# Recognizing a charged helix-turn-helix surface with an antibody

A small, highly charged protein poses a chemical dilemma: a binder must cover its scattered nonpolar groups without stripping water from charges that then find no partner. The target here was a helix-turn-helix domain-containing protein from Vagococcus, possibly a single domain of it, and the binder was an antibody Fv.

Target sequence: MFELENDFSWKIRQKRAKQMLTKEEASSCIGISRRTYSLVETGQLNKVTRTVYEKLVNWLLDDKEAI

Starting Fv: VH: EVQLVESGGGLVKPGGSLKLSCAASGFTFSSYFMSWVRQTPEKRLEWVAMIFPDGSYKYYPDSVKGRFTISRDNAKNTLYLQMSSLRSEDTAMYYCARYTRGIGFAYWGQGTLVTVSS VL: DIQMTQSPASQSASLGESVTITCLASQTVDKGLAWYQQKPGKSPQLLIYAADNLADGVPSRFSGSGSGTKFSFKISSLQAEDFVSYYCQQSEDNPRTFGGGTKLEIK

The two are predicted to dock like this:
């Protein structure tokens, strides 16, 4: 299990807002469940699997235009 | 050049059905979220359906849930809206729109008019 | 659903003036707000996304600001082609919802 940094939920929230995505669309882009996305975004989940962590980080760093 | 062309609008009586099409070209259709947005005669804009790139998930607001079905044929680069149990308040110009990551909905078709009247 | 209250519904102004249009969200949408222009007989055209980012090819006289629940859209140095309708739209949650629109009319 990987522990998320204190500002991770804020970074996730800000990227979603800037991309004009709903939570459902963001979770689809990341490849995680909407429930997991929502728990991470609200700070209610601060420990995730390696797979989920890599997907979240890859999405945060991704600058591609298509989803 | 991204192009979206809606068709299939027309005059229909209350309780009737109609299927709209949106032909897409100039981009990899299967990679994008697509939506239907309508504009009423009072000029109010309403989001009426959304579909995931692979068609695996669909969303509808309560006003059309159970009556409208969004679908896509990625092999034909075509988006659809099946409308049933039509009401007079469904009278609107129907646009298809493409999501673009990092921007939002910047690409819209010209619209197709649906009139529901006795 | 998130309600978007857009004001004013209509606004008169002269060429060269500036106007400001406001949208209020019923709950926070952070910066997940867009502004659209719609010319008569045409589909909406995106002007601003993420509250304050100009879409490609949009003149710099258009600007947006705000975060959370209160958003402003400003047109500086009004040109003849700007006297059309404008809409805000939130992308925070489904269904995406639009403001009621503002029709800008020349004096």
């Amino acid at each position: 299990m990987f522990e998320l940094e204190n500002d991770f939920s804020w970074k996730i929230r800000q990227k979603r807002a800037k991309q004009m995505l709903t939570k459902e669309e963001a979770s689809s882009c990341i490849g995680i469940s909407r429930r997991t996305y929502s728990l991470v975004e609200t700070g209610q989940l601060n420990k995730v699997t390696r797979t989920v962590y890599e997907k979240l980080v890859n999405w945060l760093l991704d600058d591609k235009e298509a989803i | 050049e991204v192009q979206l062309v809606e068709s299939g609008g027309g005059l229909v009586k209350p309780g009737g059905s109609l299927k709209l099409s949106c032909a897409a070209s100039g981009f990899t259709f299967s990679s994008y979220f697509m939506s239907w947005v309508r504009q009423t005669p009072e000029k109010r804009l309403e989001w009426v359906a959304m579909i995931f790139p692979d068609g695996s998930y669909k969303y509808y607001p309560d006003s059309v849930k159970g009556r409208f079905t969004i679908s896509r044929d990625n092999a034909k680069n075509t988006l659809y809206l099946q409308m049933s149990s039509l009401r007079s308040e469904d009278t609107a110009m129907y646009y298809c729109a493409r999501y673009t990551r990092g921007i939002g909905f910047a690409y819209w078709g010209q619209g197709t008019l649906v009139t529901v009247s006795s | 659903d998130i309600q978007m209250t857009q004001s004013p519904a209509s606004q008169s102004a002269s060429l060269g003036e500036s106007v400001t249009i406001t949208c209020l969200a019923s709950q926070t949408v952070d910066k997940g707000l867009a502004w659209y222009q719609q010319k008569p007989g045409k589909s909406p055209q995106l002007l601003i996304y993420a509250a304050d980012n100009l879409a490609d090819g949009v003149p710099s006289r258009f600007s947006g600001s705000g975060s959370g629940t209160k958003f402003s859209f400003k047109i500086s140095s009004l040109q003849a082609e700007d006297f059309v309708s404008y809409y805000c739209q939130q992308s925070e949650d489904n269904p995406r919802t639009f403001g009621g629109g503002t029709k800008l009319e020349i004096k």

All structures and binding outcomes described here came from computation, not measurement. HC and LC mark residues of the antibody's heavy and light chains, unprefixed residues belong to the target, and numbering is sequential along each chain.

## The CDR loops

The first mutant, combining HC Gly102Leu, LC Val29Met and LC Ser91His, was predicted to bind worse than the starting design. It enlarged side chains in CDR-H3, CDR-L1 and CDR-L3, but neither design could be placed reliably on the target, leaving the cause unknown.

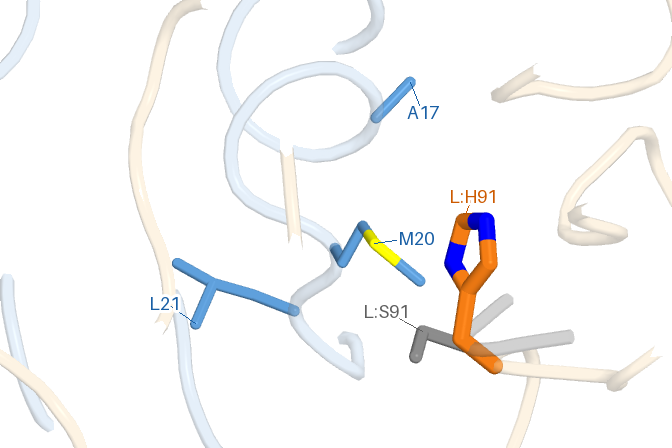
LC Ser91His is shown near Ala17, Met20 and Leu21, with the old side chain gray, the new one orange and target residues blue. These views use one predicted model apiece and draw its polar contacts as dashes; only those that persist from model to model count as bonds in the text.

HC Tyr57Phe in CDR-H2, with LC Asp93Ser and LC Asn94Leu in CDR-L3, was also expected to hurt. These loops became less polar, but the binding geometry stayed uncertain, and the starting design was retained.

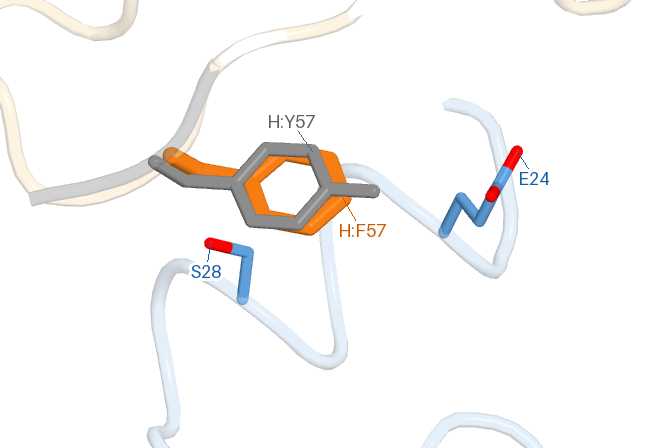
HC Tyr57Phe is shown near Glu24 and Ser28, with the old binder laid onto the new pose.

Pairing HC Tyr99Phe with LC Glu92Asp was predicted to improve binding greatly. A well-defined complex emerged, in which HC Phe99 of CDR-H3 rested against Met20 and Leu21 in a target loop. LC Asp92 of CDR-L3 formed a salt bridge and a backbone hydrogen bond with Arg16. Removing a hydroxyl plausibly suited the nonpolar patch, and the shorter acid may have fitted better, though their contributions could not be separated. This became the best design so far.

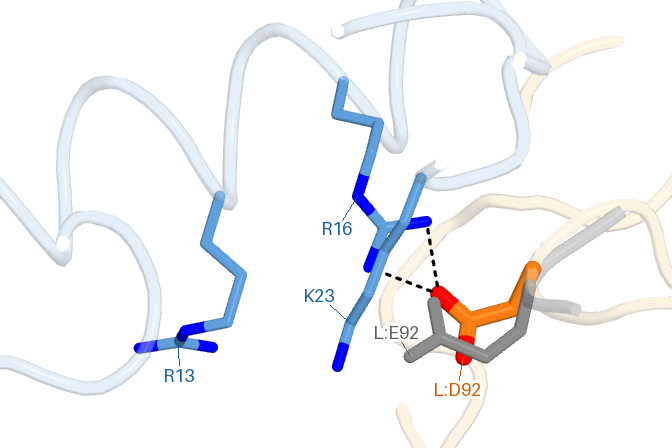
LC Glu92Asp is shown with Arg13, Arg16 and Lys23.

## Around Met20 and Glu25

Together, LC Leu33Gly, LC Ala50Trp and LC Ser91Met were predicted to diminish binding sharply. The CDR-L2 tryptophan extended alanine's contact with Lys18 to Ala17 and Met20, but methionine could not reproduce the hydrogen bond from LC Ser91 to the Met20 backbone. HC Arg101 also lost its salt bridge with Asp62, suggesting that the added bulk displaced the antibody.

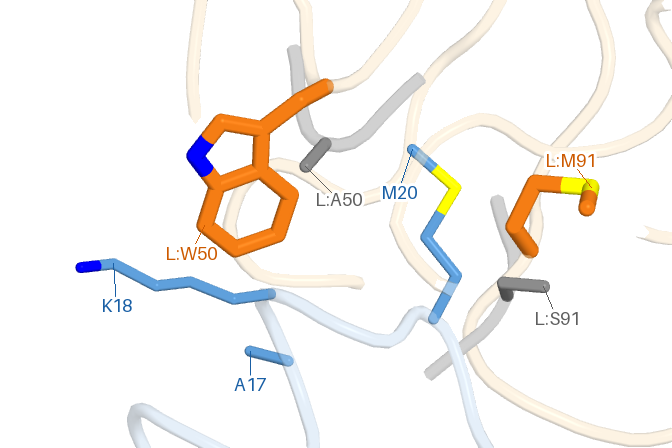
LC Ala50Trp and LC Ser91Met are shown with Ala17, Lys18 and Met20.

A mutant carrying HC Phe52Tyr and LC Leu33Ile was predicted to impair binding. The CDR-H2 ring gained hydrogen bonds to Glu24 but no longer lay against Glu25, while LC position 33 still only grazed Met20. The new bonds may not have repaid the cost of taking polar groups out of water.

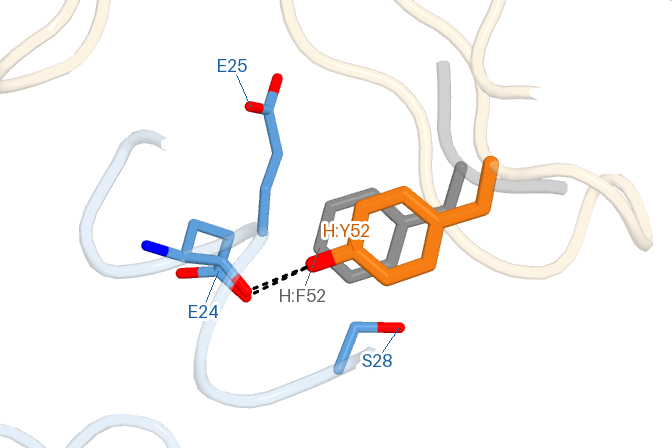
HC Phe52Tyr is shown with Glu24, Glu25 and Ser28.

With HC Phe33Leu, LC Asp92Glu and LC Arg96Phe, the antibody was predicted to bind far worse and no longer had a dependable orientation. Previously, HC Phe33 of CDR-H1 had covered Glu25, Ser28 and Cys29, and LC Asp92 had paired with Arg16. LC Arg96 of CDR-L3 had linked the Met20 backbone to the Glu25 carboxylate, which phenylalanine cannot do. Any of these changes could have been responsible.

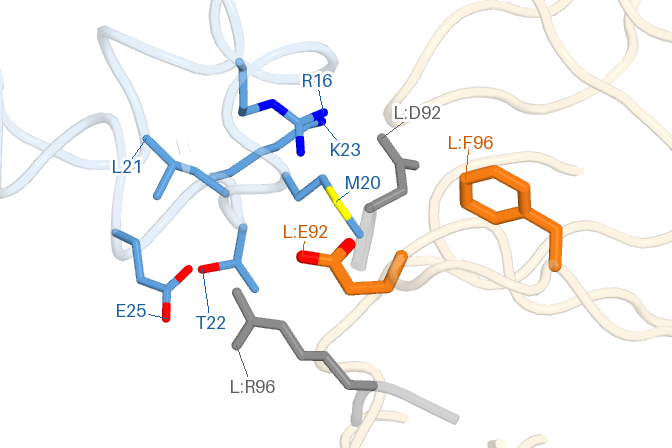
LC Asp92Glu and LC Arg96Phe are shown with Arg16, Met20, Thr22 and Glu25.

## The Arg13 helix and the C-terminal tail

HC Ile103Asn, LC Asp30Leu and LC Tyr49Asp were expected to leave binding about the same. The asparagine hydrogen-bonded to Glu65, and the leucine spread over Trp10, Arg13, Gln14 and Ala17, both replacing marginal contacts. Losing the framework tyrosine's packing against Met20 may have offset those gains. The mutations were not kept.

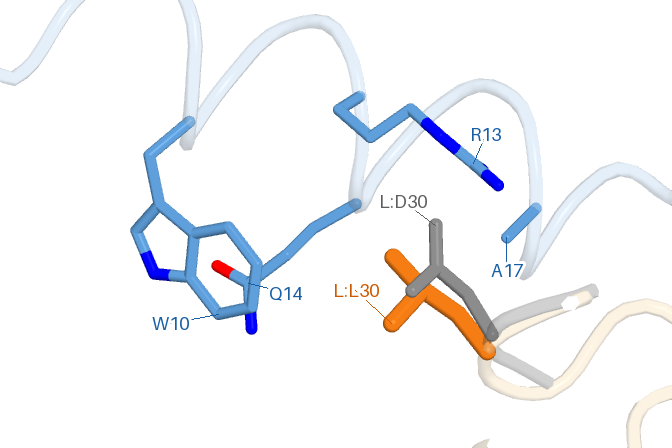
LC Asp30Leu is shown with Trp10, Arg13, Gln14 and Ala17.

The combination of HC Arg101Phe and LC Ala50Gln was predicted to impair binding severely. The CDR-H3 arginine had hydrogen-bonded to Gln19 and paired with Asp62, whereas phenylalanine offered only packing against Leu21 and Lys64. Glutamine reached the backbone of Ala17 and Lys18, but contacts around Glu24 and Ser28 were rearranged, hinting at a wider disturbance.

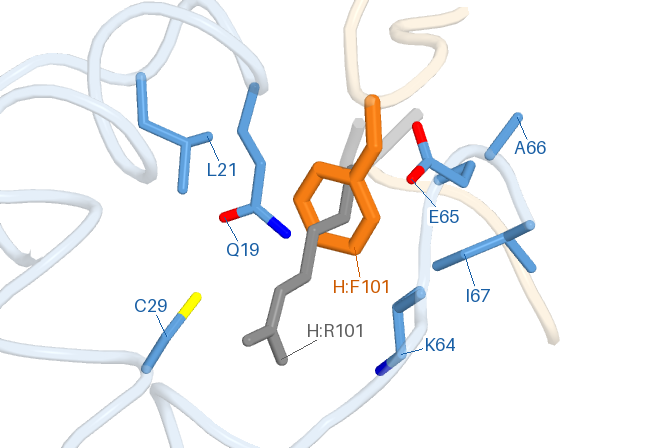
HC Arg101Phe is shown with Gln19, Leu21 and the tail from Lys64 to Ile67.

Introducing LC Val29Trp, LC Gly32Trp and LC Ser91Val was expected to hurt. Both CDR-L1 tryptophans reached Arg13 and Glu41 from positions that had hardly met the target. However, valine gave up serine's hydrogen bond to Met20, and HC Phe33 and HC Phe52 lost contacts. Surface gained on one side apparently came at the other's expense.

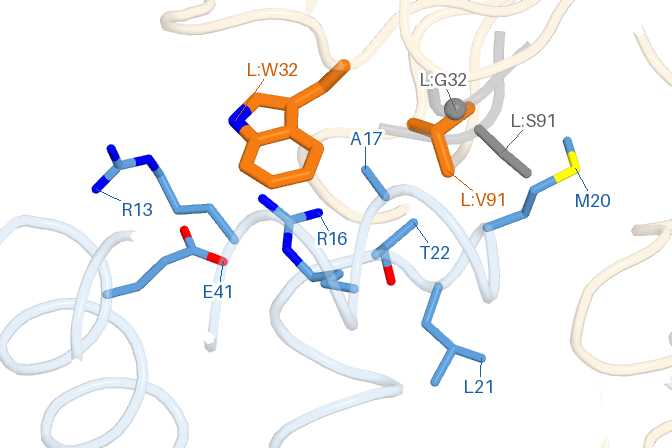
LC Ser91Val and LC Gly32Trp are shown with Arg13, Arg16, Ala17, Met20 and Glu41.

HC Ile103Ser, LC Asp30Asn and LC Gly32Val were jointly predicted to boost binding. Where contact had been faint, LC Asn30 hydrogen-bonded to the Arg13 backbone and LC Val32 settled against Ala17 and Met20, probably filling a small nonpolar gap. HC Ser103 remained peripheral. Some heavy-chain contacts were lost, but LC Ser91 gained a main-chain hydrogen bond with Thr22, and LC Asp92 a salt bridge with Lys23. All three mutations entered the best design so far.

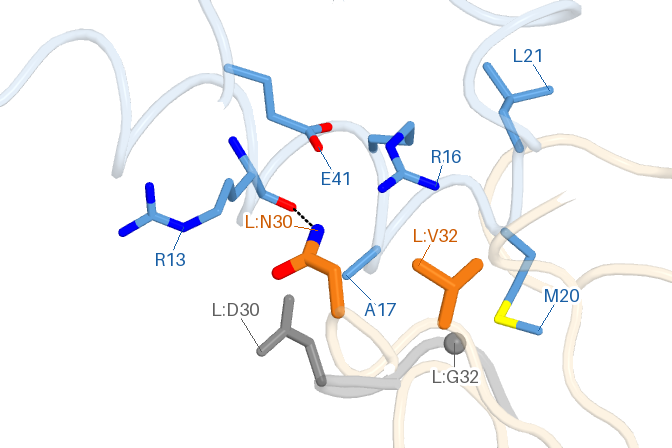
LC Asp30Asn and LC Gly32Val are shown with Arg13, Arg16, Ala17 and Met20.

## The Thr22 loop and its surroundings

The mutant with HC Phe99Thr, LC Ser91Phe and LC Arg96Lys was predicted to bind much worse. Threonine lost the ring's hold on Met20 and Leu21. Lysine preserved the Glu25 salt bridge but not arginine's hydrogen bond to the Met20 backbone, so charge alone may have been insufficient. LC Phe91 kept serine's contacts, although its bulk could also have mattered.

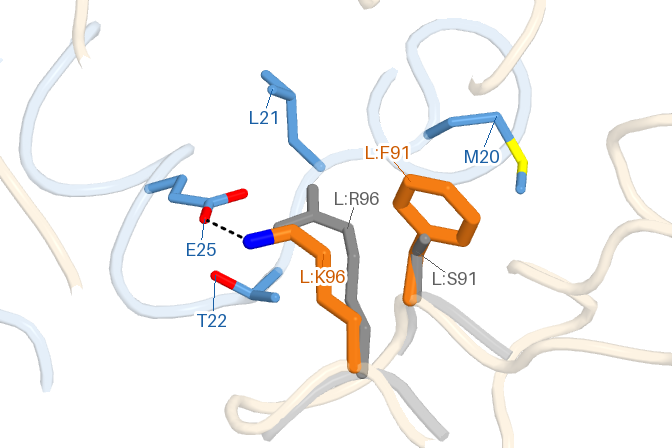
LC Ser91Phe and LC Arg96Lys are shown with Met20, Leu21, Thr22 and Glu25.

HC Lys58Ile in CDR-H2 and LC Val29Ile in CDR-L1 were together predicted to improve binding. Neither position engaged the target consistently before or after, so direct contacts gave no explanation. HC Tyr57 gained packing against Glu25, and LC Asn94 a hydrogen bond to Thr22, possibly through small changes in loop shape. Both mutations were carried into the best design so far.

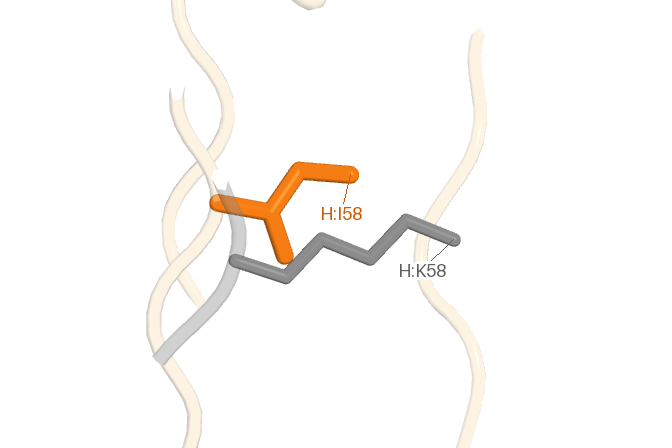
HC Lys58Ile is shown with no target residue close enough to draw.

Little change in binding was predicted for LC Ser91Ala with LC Asn94Asp, and the pair was set aside. Alanine lost contact with Met20 but retained the main-chain bond to Thr22, which needs no hydroxyl. Aspartate also held Thr22, while giving up a hydrogen bond to Glu24 and bringing negative charge near Glu25. The contacts did not explain why this was tolerated.

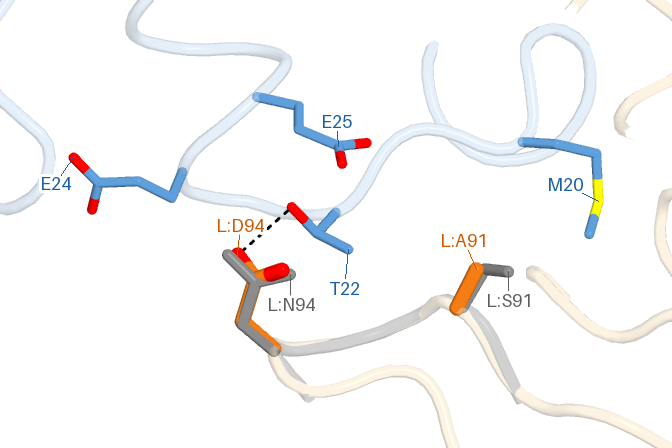
LC Asn94Asp and LC Ser91Ala are shown with Met20, Thr22, Glu24 and Glu25.

## CDR-L1 beside Ala17 and Met20

LC Leu33Ile with LC Ala34Ile was expected to hurt considerably. LC position 33 stayed at the fringe of Met20, while LC Ile34 pressed against the methionine that alanine had only brushed. LC Ala50 lost contact with Lys18. Branched side chains may have crowded the base of the loop.

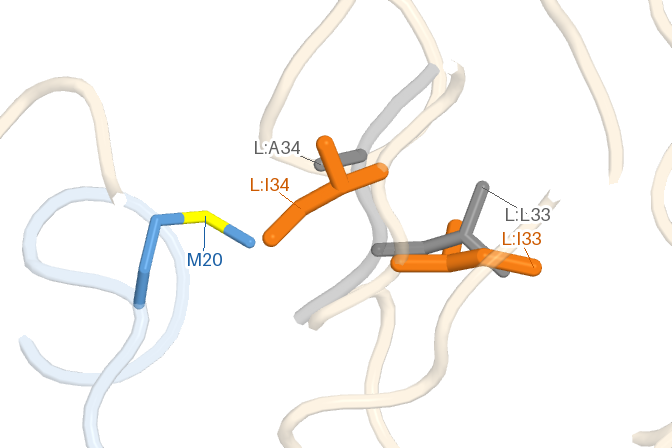
LC Ala34Ile and LC Leu33Ile are shown beside Met20.

Combining HC Ser103Ala, LC Val32Leu and LC Leu33Pro was predicted to diminish binding. Leucine added Arg16 to valine's contacts, alanine remained marginal, and proline made no lasting contact. LC Asn30 stopped packing against Arg13, perhaps because the longer side chain or the proline reshaped CDR-L1.

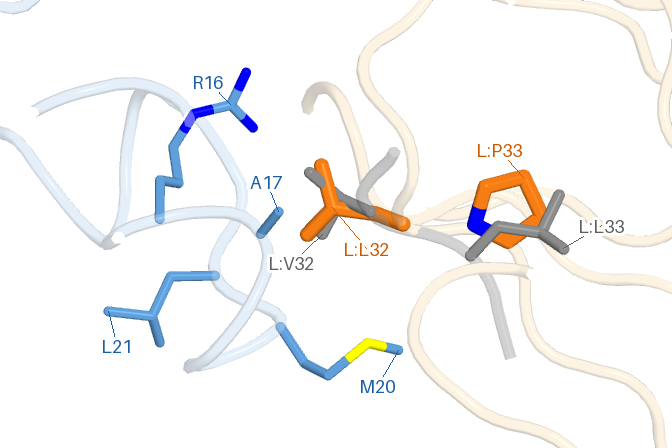
LC Val32Leu and LC Leu33Pro are shown with Arg16, Ala17, Met20 and Leu21.

HC Phe99Ile with LC Val32Gln was predicted to impair binding greatly. Although hydrophobic, isoleucine did not replace the ring against Met20 and Leu21. Glutamine hydrogen-bonded to the backbone of Ala17 and Leu21 but gave up valine's contact with Met20. Both mutations thus withdrew packing from the same methionine, a likely source of the penalty.

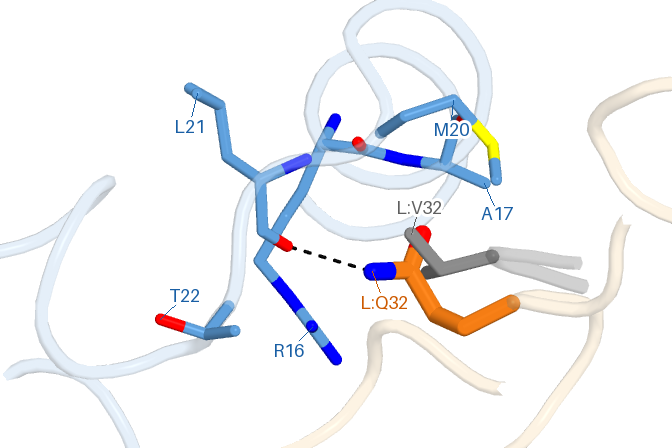
LC Val32Gln is shown with Arg16, Ala17, Met20, Leu21 and Thr22.

A mutant bearing HC Tyr32Ile, LC Val32Gln and LC Ser91Trp was predicted to bind far worse. The CDR-H1 isoleucine lost tyrosine's contact with Ala66, and glutamine again left Met20. Tryptophan lay across Ala17, Met20, Leu21 and Thr22, but the main-chain bond to Thr22 disappeared, as did CDR-H2 contacts with Glu24, Glu25 and Cys29. The large ring may have wedged the surfaces apart.

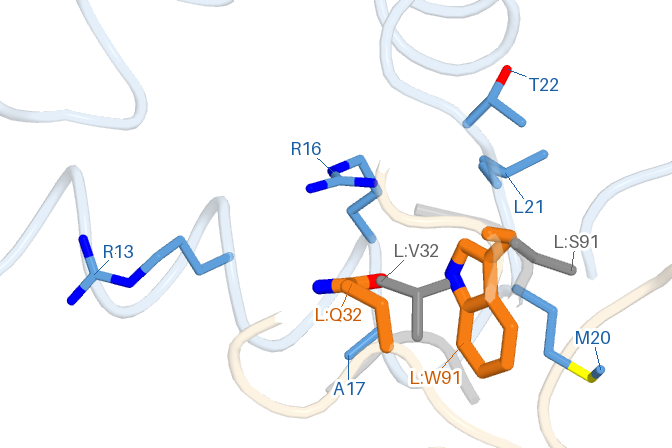
LC Ser91Trp and LC Val32Gln are shown with Arg16, Ala17, Met20, Leu21 and Thr22.

## The interface as a whole

The best design overall carried HC Lys58Ile, HC Tyr99Phe and HC Ile103Ser, together with LC Val29Ile, LC Asp30Asn, LC Gly32Val and LC Glu92Asp. It was predicted to bind far better than the starting design, with a confidently modelled interface.

Final Fv: VH: EVQLVESGGGLVKPGGSLKLSCAASGFTFSSYFMSWVRQTPEKRLEWVAMIFPDGSYIYYPDSVKGRFTISRDNAKNTLYLQMSSLRSEDTAMYYCARFTRGSGFAYWGQGTLVTVSS VL: DIQMTQSPASQSASLGESVTITCLASQTINKVLAWYQQKPGKSPQLLIYAADNLADGVPSRFSGSGSGTKFSFKISSLQAEDFVSYYCQQSDDNPRTFGGGTKLEIK

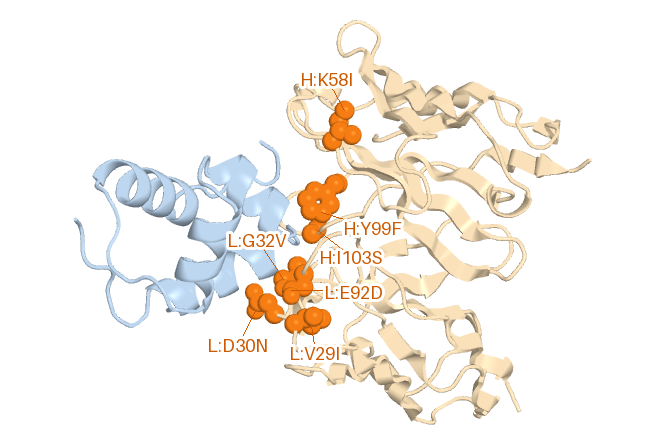
The final complex is shown with the target pale blue, the binder pale orange and the side chains that differ from the start as orange spheres.

Because mutations always came in groups, preferences at single positions remained inferences. The predictions favored a close nonpolar fit around Met20 and Leu21, supplied by phenylalanine at HC 99, a compact valine at LC 32, and the rings of HC Phe33 and LC Tyr49. The aromatic HC Phe52 and HC Tyr57 covered the neighboring helix from Glu24 to Cys29.

Around that core, they favored well-placed polar partners: asparagine at LC 30 for the Arg13 backbone, aspartate at LC 92 for Arg16 and Lys23, arginine at LC 96 for Glu25 and the Met20 backbone, and arginine at HC 101 along the target's tail. A small serine or alanine suited LC 91, whose backbone bonded to Thr22.

The predictions disfavored designs that enlarged LC 91 or LC 34, went beyond valine in size at LC 32, or replaced LC Leu33, LC Ala50, HC Phe99 or either arginine. Added contact was generally not expected to help when it disturbed the fit around the Met20 loop.